Researcher: The site centres on a phenylalanine projecting from a helix of an actinoporin from the coral Pocillopora, and the binder is a 63-residue minibinder.

The target sequence is MDSGTVIAAATLTHEFLKNLLDSIASVNRKIAIGIGNGTPYRWQALNTHFYHGTSDVILPEYVKEGKAGLYTACKALGPVARGVVGVFTYYMEGADKTVAVMFSVPFNYNLYSNRWDVRIYRGKKRASREMYESMYYHSNPYEGDDGWHTKPADGFQIKGVMTSGGECVLELRITK

The starting binder is DEEEAFKRALRRFLSAYRELRRRRKNPDDRLQTEVETTAEGTLVVSLFFNGEYVISVEKPIAQ

The predicted pose of the binder on its target:
Amino acid sequence: MDSGTVIAAATLTHEFLKNLLDSIASVNRKIAIGIGNGTPYRWQALNTHFYHGTSDVILPEYVKEGKAGLYTACKALGPVARGVVGVFTYYMEGADKTVAVMFSVPFNYNLYSNRWDVRIYRGKKRASREMYESMYYHSNPYEGDDGWHTKPADGFQIKGVMTSGGECVLELRITK
Amino acid sequence: DEEEAFKRALRRFLSAYRELRRRRKNPDDRLQTEVETTAEGTLVVSLFFNGEYVISVEKPIAQ
Repeated sequence: MDSGTVIAAATLTHEFLKNLLDSIASVNRKIAIGIGNGTPYRWQALNTHFYHGTSDVILPEYVKEGKAGLYTACKALGPVARGVVGVFTYYMEGADKTVAVMFSVPFNYNLYSNRWDVRIYRGKKRASREMYESMYYHSNPYEGDDGWHTKPADGFQIKGVMTSGGECVLELRITK
Repeated sequence: DEEEAFKRALRRFLSAYRELRRRRKNPDDRLQTEVETTAEGTLVVSLFFNGEYVISVEKPIAQ
């Protein structure tokens, strides 16, 4: 039965995310992420894997059907300038599938640009360096270009927009 | 004025969030945010600690 494929999810708007972003540490690489659960499945957080960076508002442990998750991260302090780059995953209970969200706000914009992607994996798949590299290098991620993008993934629809700057907003919604 | 009230509420929300995160001693303590949109389009972000309500912030749709 596919009666729940059109669930109106709470939407963390660009304006809300921007205000949230302004409230975290005054660093030049940070990200606020809103992800709407428009699926008929409750999501259980698995983990975040950082290539670079650290969390401020950590992943909510779960995101109910029709609700949204709020997450923020920023560059780690230290002697070497770095971006905020990683992947987090949520297990969709009942579907036996995992939502993986990759985000990259690089330090060196002469060589790199903001990138994002969402993939659906079968089973429980924790975020890892290998997962990040697969999504960044082998899954044709979207540019953080202030433009909305939509794609199908394993029977779901992914919609999102990522801004192009170092103080970045990523607004996502997944529906079935 | 309404925008300033919203920003004050958001700062209080985040202050509460960060304080509870700092005070967590038990790895099983749950610090959970929940985000929903009302029928009228108001965004409501609520904070729960071990299942108990702490604080909310609201943002109505501008239109």

How do they meet?

Modeller: That phenylalanine, target F16, is ringed by binder F6 on the helix and L43, V45, V57 and K59 on the sheet. The binder's helix continues past target L20 toward D56, while its first strand pairs with the target's backbone at A68. Every structure and outcome here is predicted, and none is measured. Each round changes the binder and is compared with the parent sequence, the best design up to that point.

Researcher: Assume R18H+R24M were introduced. Is binding predicted to drop?

Modeller: No, it's predicted to rise, and both mutations enter the parent sequence. On the binder's helix, R18 forms a salt bridge with target D56 and a hydrogen bond to the target's S23 backbone. The shorter H18 instead lies against D56 and hydrogen-bonds to it. In the loop, R24 only grazes target I58, and M24 finds no lasting partner. The contacts point to histidine, though neither mutation is tested alone.

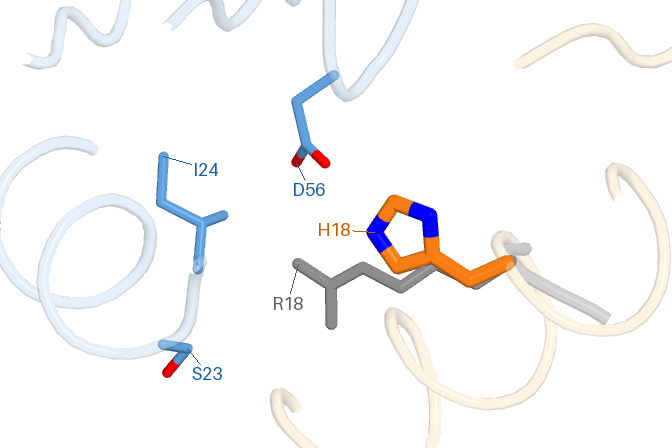
R18H beside target S23, I24 and D56, with the old side chain gray, the new one orange and target residues blue. Each close-up shows one of several predicted models, with close polar atoms joined by dashes; the text goes by what most predictions agree on, which may be fewer bonds.

Researcher: How does L10I+R21N+L43A compare with the parent sequence in affinity?

Modeller: It falls far short in the prediction, with no reliable placement on the target. The parent's helix uses L10 against target N19 and L20, and R21 to reach the target's D56 backbone. Its second strand sets L43 against target L12 and F16. Alanine probably leaves a hydrophobic gap and asparagine may lack the reach, but their effects can't be separated.

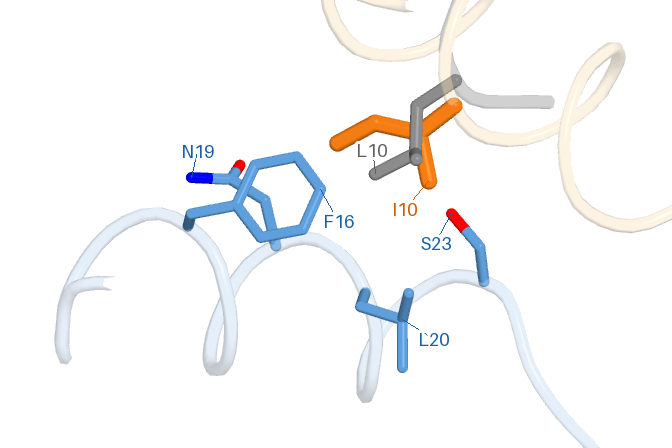
L10I with target F16, N19, L20 and S23.

Researcher: Say what H18K+L43W does to the interaction.

Modeller: It loosens the predicted interaction greatly. K18 gives up histidine's hold on target D56 and gains nothing steady. W43 keeps target L12 and F16 and spreads onto T11 and T13, while binder K59 loses its salt bridge to target E15. The bulky ring may disturb its neighbours, so wider contact need not mean a better fit.

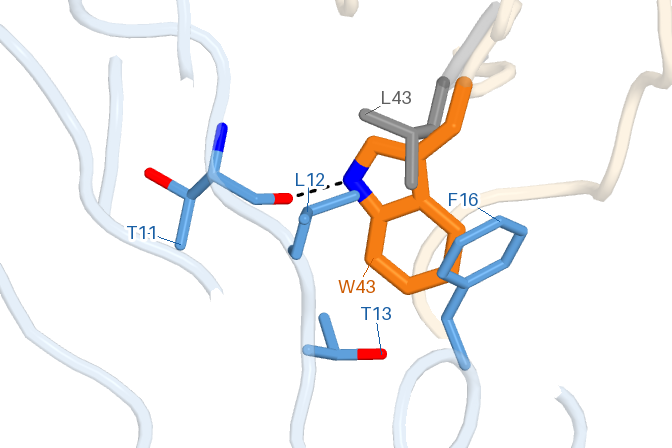
L43W with target T11, L12, T13 and F16.

Researcher: Suppose R11D+R21Y+K59Q were introduced. Is binding predicted to drop?

Modeller: Yes, it's predicted to drop. D11, on the helix, gains a hydrogen bond to target S23, which arginine only brushes. Y21 leans on target I58 but forfeits the bond to the D56 backbone. On the third strand, Q59 contacts target E15 and F16, hydrogen-bonding to both, but cannot form lysine's salt bridge. Binder E34 also loses a hydrogen bond to target Y62. The losses apparently outweigh the gains.

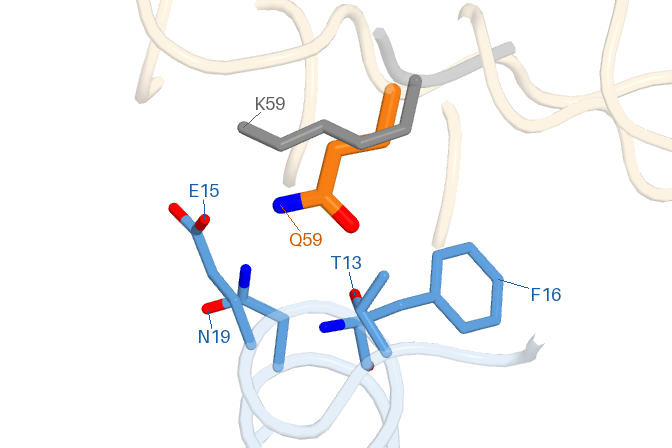
K59Q with target T13, E15, F16 and N19.

Researcher: How does I61K+Q63Y compare in affinity?

Modeller: It matches the parent sequence closely in the prediction, and the parent stays. Both positions lie in the binder's tail. I61 only skims target T11, and K61, Q63 and Y63 make no persistent contact, so little seems to be at stake.

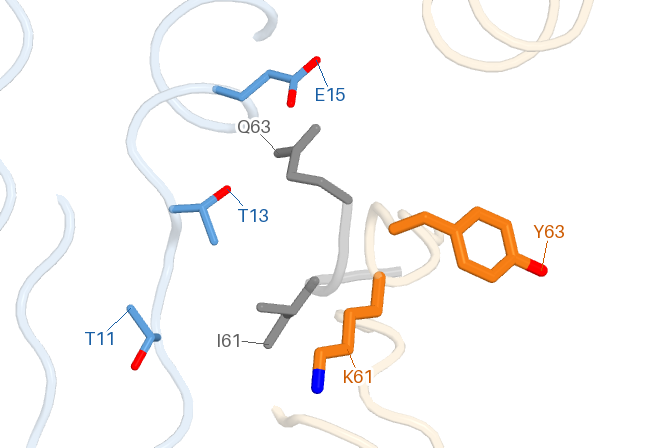
I61K+Q63Y with target T11, T13 and E15.

Researcher: What does H18R+Q32W+V35W do to the interaction?

Modeller: It is predicted to loosen it severely, leaving no dependable binding arrangement. Besides removing the histidine at target D56, it alters the first strand. There Q32 rests on target P60 and Y62 and hydrogen-bonds to the E61 and Y62 backbone, while V35 nestles against target L12 and pairs with A68. Two tryptophans may be too much for this edge, though neither can be singled out.

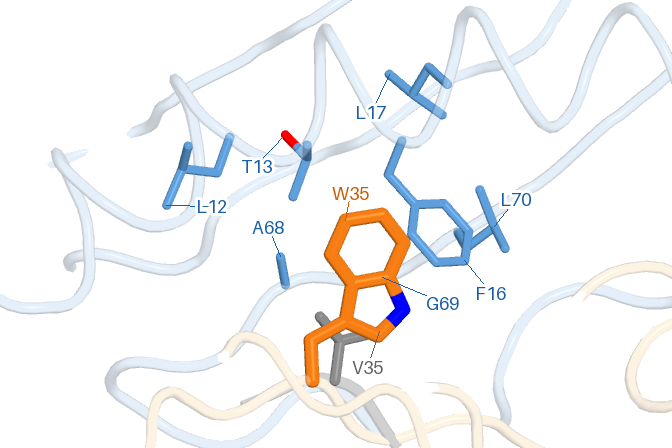
V35W with target L12, T13, F16, L17, A68, G69 and L70.

Researcher: Assume R30K+T33V+V35W were introduced. Is binding predicted to drop?

Modeller: No, it's predicted to stay level, so the parent is kept, but the binder sits differently. In the loop, K30 preserves the salt bridge to target E61 and adds contact with I58. V33, replacing a threonine that hardly meets the target, touches its F16 and L70 and pairs backbones with L70. W35 keeps the A68 pairing, leaves target L12 and reaches T13, F16, G34, G69 and L70. Tryptophan can evidently fit at 35, at least with these partners and this shifted arrangement.

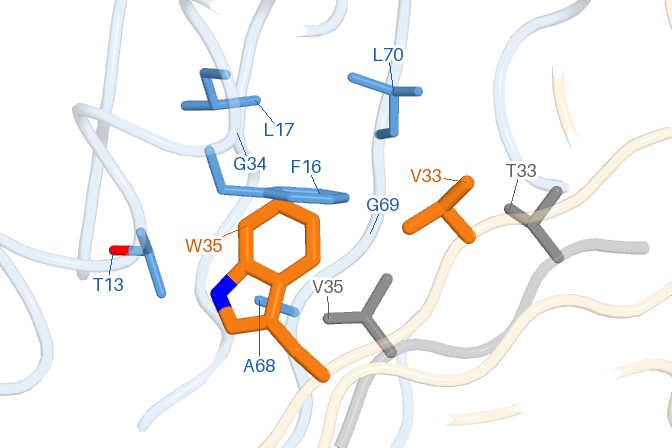
V35W+T33V with target T13, F16, L17, G34, A68, G69 and L70.

Researcher: How does F6N+Y17F+E36K compare with the parent sequence?

Modeller: Its predicted affinity falls far short, and its position on the target is unresolved. N6 removes an aromatic ring from target F16 and N19. Further along the helix, Y17 lies against target V57 and hydrogen-bonds to the I58 backbone, and phenylalanine lacks its hydroxyl. On the first strand, K36 replaces the salt-bridge partner of target K67 with a like charge. Any of these could be costly.

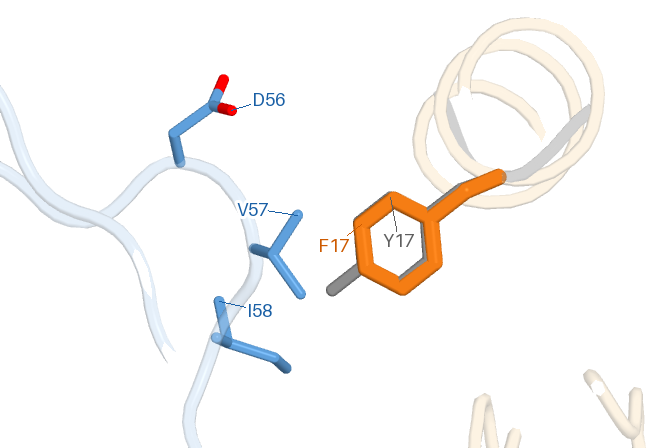
Y17F, overlaid on the earlier design's pose, with target D56, V57 and I58.

Researcher: Say what L10F+V35R+T37Y does to the interaction.

Modeller: It loosens the modelled interaction sharply, and no trustworthy complex emerges. In the parent, L10 meets target N19 and L20, V35 meets L12 and A68, and T37, on the same strand, meets A10. All the replacements are larger, and arginine brings charge to a nonpolar patch, so crowding and charge burial are plausible causes.

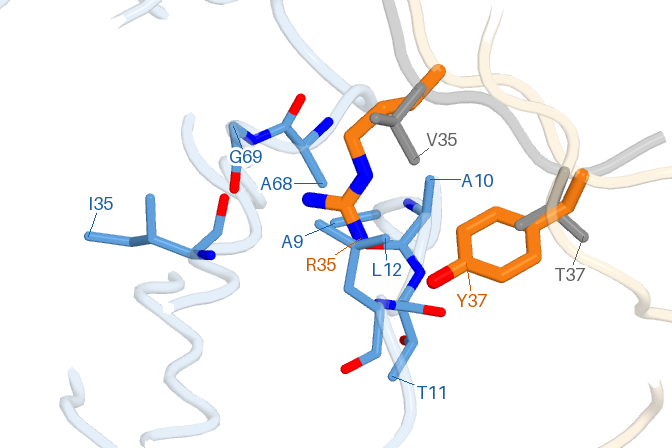
V35R+T37Y, overlaid on the earlier design's pose, with target A9, A10, T11, L12, I35, A68 and G69.

Researcher: With V35H+K59R, is binding predicted to drop?

Modeller: Yes, it's predicted to drop steeply, with no convincing fit. Histidine puts a polar ring where valine meets target L12 and A68, which may suit that patch poorly. Arginine keeps the charge that pairs K59 with target E15 but changes its shape and reach. Either could be responsible.

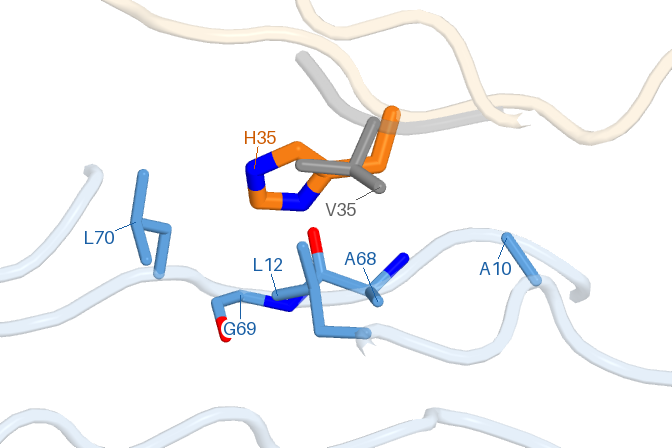
V35H, overlaid on the earlier design's pose, with target A10, L12, A68, G69 and L70.

Researcher: How does L14I+V35A compare in affinity?

Modeller: It outperforms the parent sequence in the prediction, and both mutations carry forward. On the helix, I14 keeps leucine's contact with target L20 but not S23. A35 retains the contacts with target L12 and A68, including the backbone pairing, while binder E34 loses its hydrogen bond to target Y62. A methyl group appears sufficient at 35, but the contacts don't explain the gain.

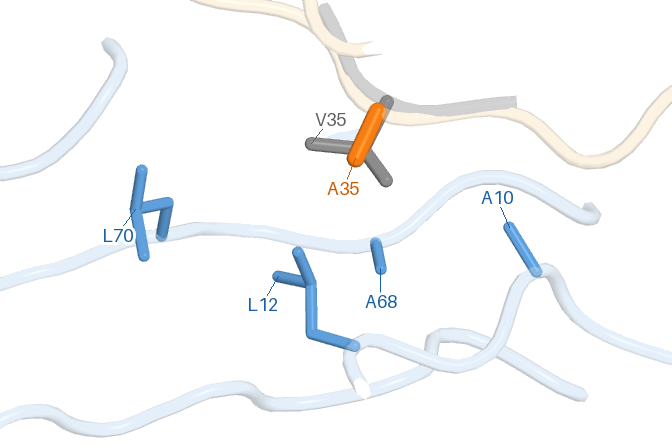
V35A with target A10, L12, A68 and L70.

Researcher: What does I14V+I61L do to the interaction?

Modeller: Nothing notable; the predicted interaction holds and the parent stays. V14 touches target S23 in place of L20, and L61 only skims target T11 and T13. Binder R21 loses a hydrogen bond to the target's S55 backbone without apparent cost. Position 14 seems to accept several aliphatic shapes.

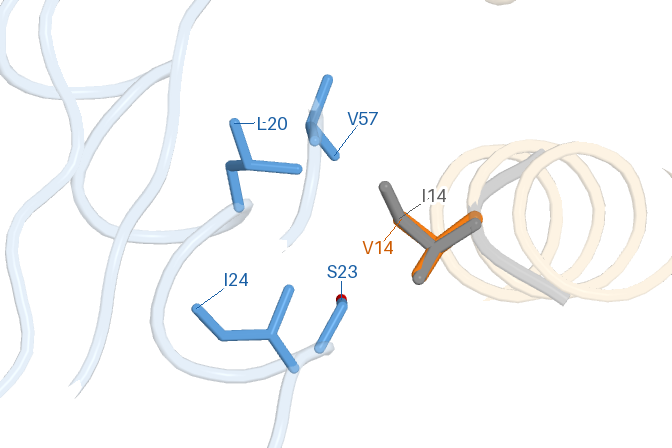
I14V with target L20, S23, I24 and V57.

Researcher: Assume E36Y+T37E+L43R were introduced. Is binding predicted to drop?

Modeller: Yes, it's predicted to drop heavily, and the binder finds no clear seat. Y36 cannot form the salt bridge with target K67. E37 replaces a threonine that touches target A10 and hydrogen-bonds to the T11 backbone. R43 brings charge to the hydrophobic surface of target L12 and F16. Each looks unfavorable, but the blame can't be divided.

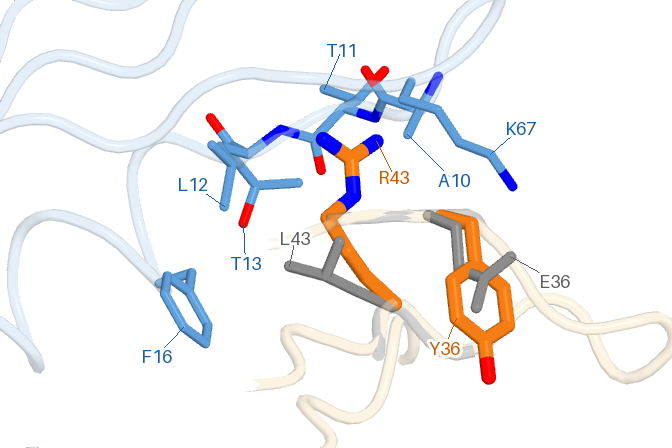
L43R+E36Y, overlaid on the earlier design's pose, with target A10, T11, L12, T13, F16 and K67.

Researcher: How does Q32K+K59E compare with the parent sequence?

Modeller: It falls far short in predicted affinity, with its placement uncertain. K32 replaces the glutamine that touches target P60 and bonds to the E61 and Y62 backbone. E59 puts an acid where lysine pairs with target E15. Repulsion there is a reasonable suspect, although the reversal isn't isolated.

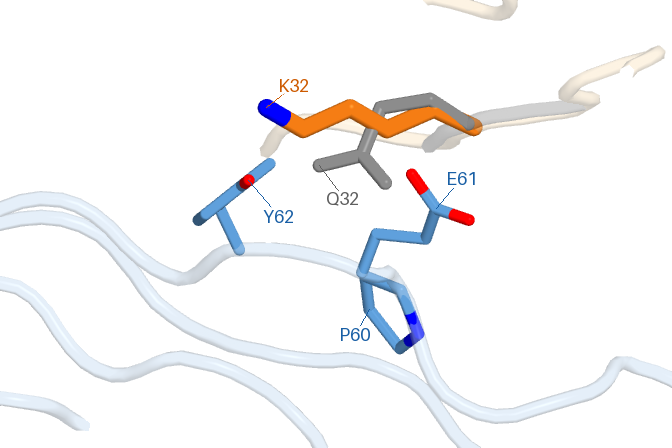
Q32K, overlaid on the earlier design's pose, with target P60, E61 and Y62.

Researcher: Say what R30N+I61M does to the interaction.

Modeller: Nothing notable; the modelled interaction holds, and neither mutation is kept. N30 swaps the loop's salt bridge with target E61 for a hydrogen bond, and M61 loses isoleucine's faint touch on target T11. A neutral polar partner for E61 seems adequate.

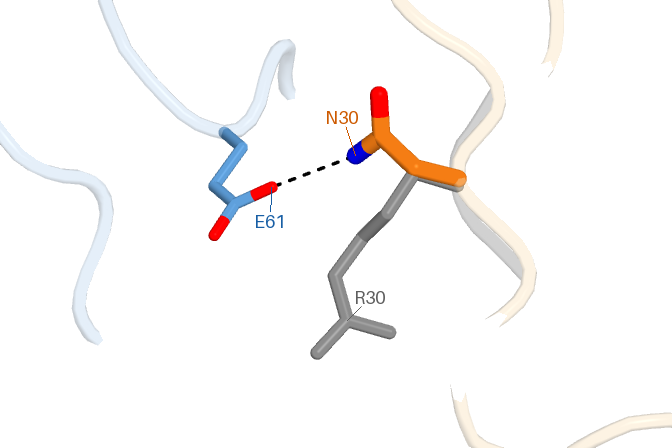
R30N with target E61.

Researcher: Suppose Q32T+E40S+L47A were introduced. Is binding predicted to drop?

Modeller: No, it's predicted to rise, and all three join the parent sequence. T32 lies against target E61 and keeps the hydrogen bond to its backbone, giving up P60 and Y62. Position 40, in a loop, and 47, on the second strand, have no steady target contact before or after. Threonine generally suits strands and may steady this one, but the contacts alone don't account for the gain.

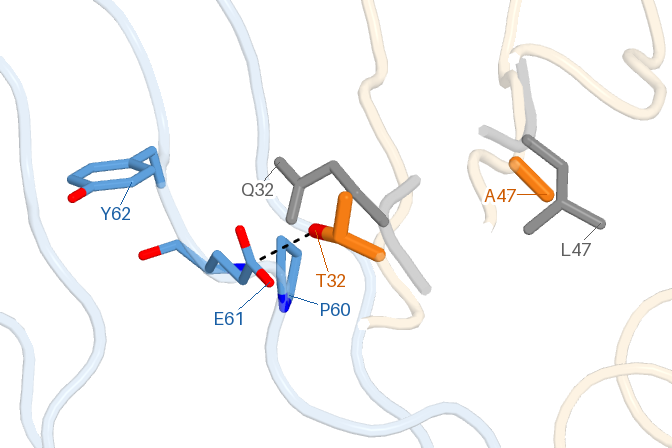
Q32T+L47A with target P60, E61 and Y62.

Researcher: How does L10Y+R21P+E36N compare in affinity?

Modeller: It falls far short of the parent in the prediction, with no credible docking. Tyrosine may crowd the space L10 fills against target F16, N19 and L20. Proline removes R21's hydrogen bonds to the target's S55 and D56 backbone and tends to break helices. Asparagine gives up the salt bridge with target K67.

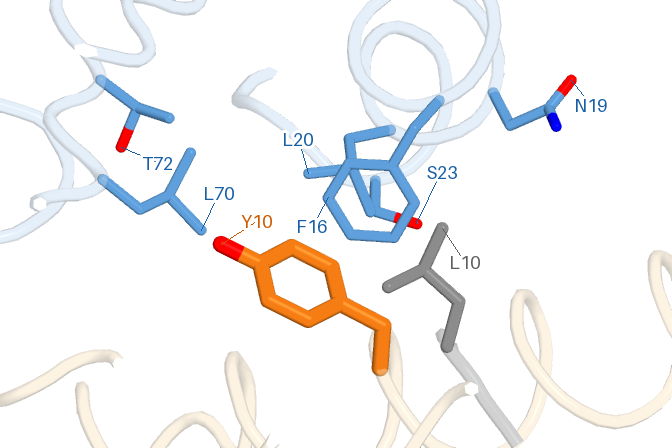
L10Y with target F16, N19, L20, S23, L70 and T72.

Researcher: Which design is best overall?

Modeller: The one carrying L14I+R18H+R24M+Q32T+V35A+E40S+L47A. It is predicted to bind far better than the start, with a confidently modelled interface, although binder E3 sits near the like charge of target E15.

Its sequence is DEEEAFKRALRRFISAYHELRRRMKNPDDRLTTEAETTASGTLVVSAFFNGEYVISVEKPIAQ

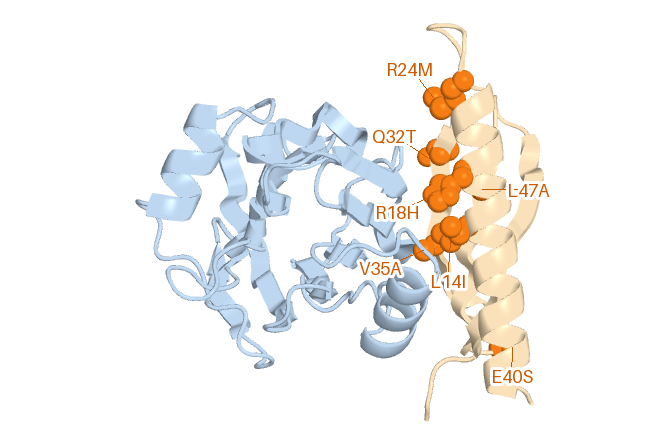
The whole final complex, with the target pale blue, the binder pale orange and side chains that differ from the start as orange spheres.

Researcher: What does this target want from a binder?

Modeller: The predictions favor a hydrophobic cradle for target L12, F16 and L20, built from binder F6, L10, I14, L43, V45 and V57. Every variant that replaces leucine at 10 or 43 fares far worse, though always alongside other mutations. They also favor a strand paired with target A68, with a small nonpolar residue at 35 and threonine at 32.

Around that core, the favored design sets binder K59 against target E15, E34 against K64 and E36 against K67, while Y17, H18 and R21 hydrogen-bond to the target's stretch from S55 to I58. Binder position 30 accepts several polar partners for target E61, and the tail is permissive. The predictions argue against charge or polar groups in the hydrophobic patch, reversed charges at 36 and 59, and extra bulk in the cradle, with the caution that all these preferences are inferred from combined mutations.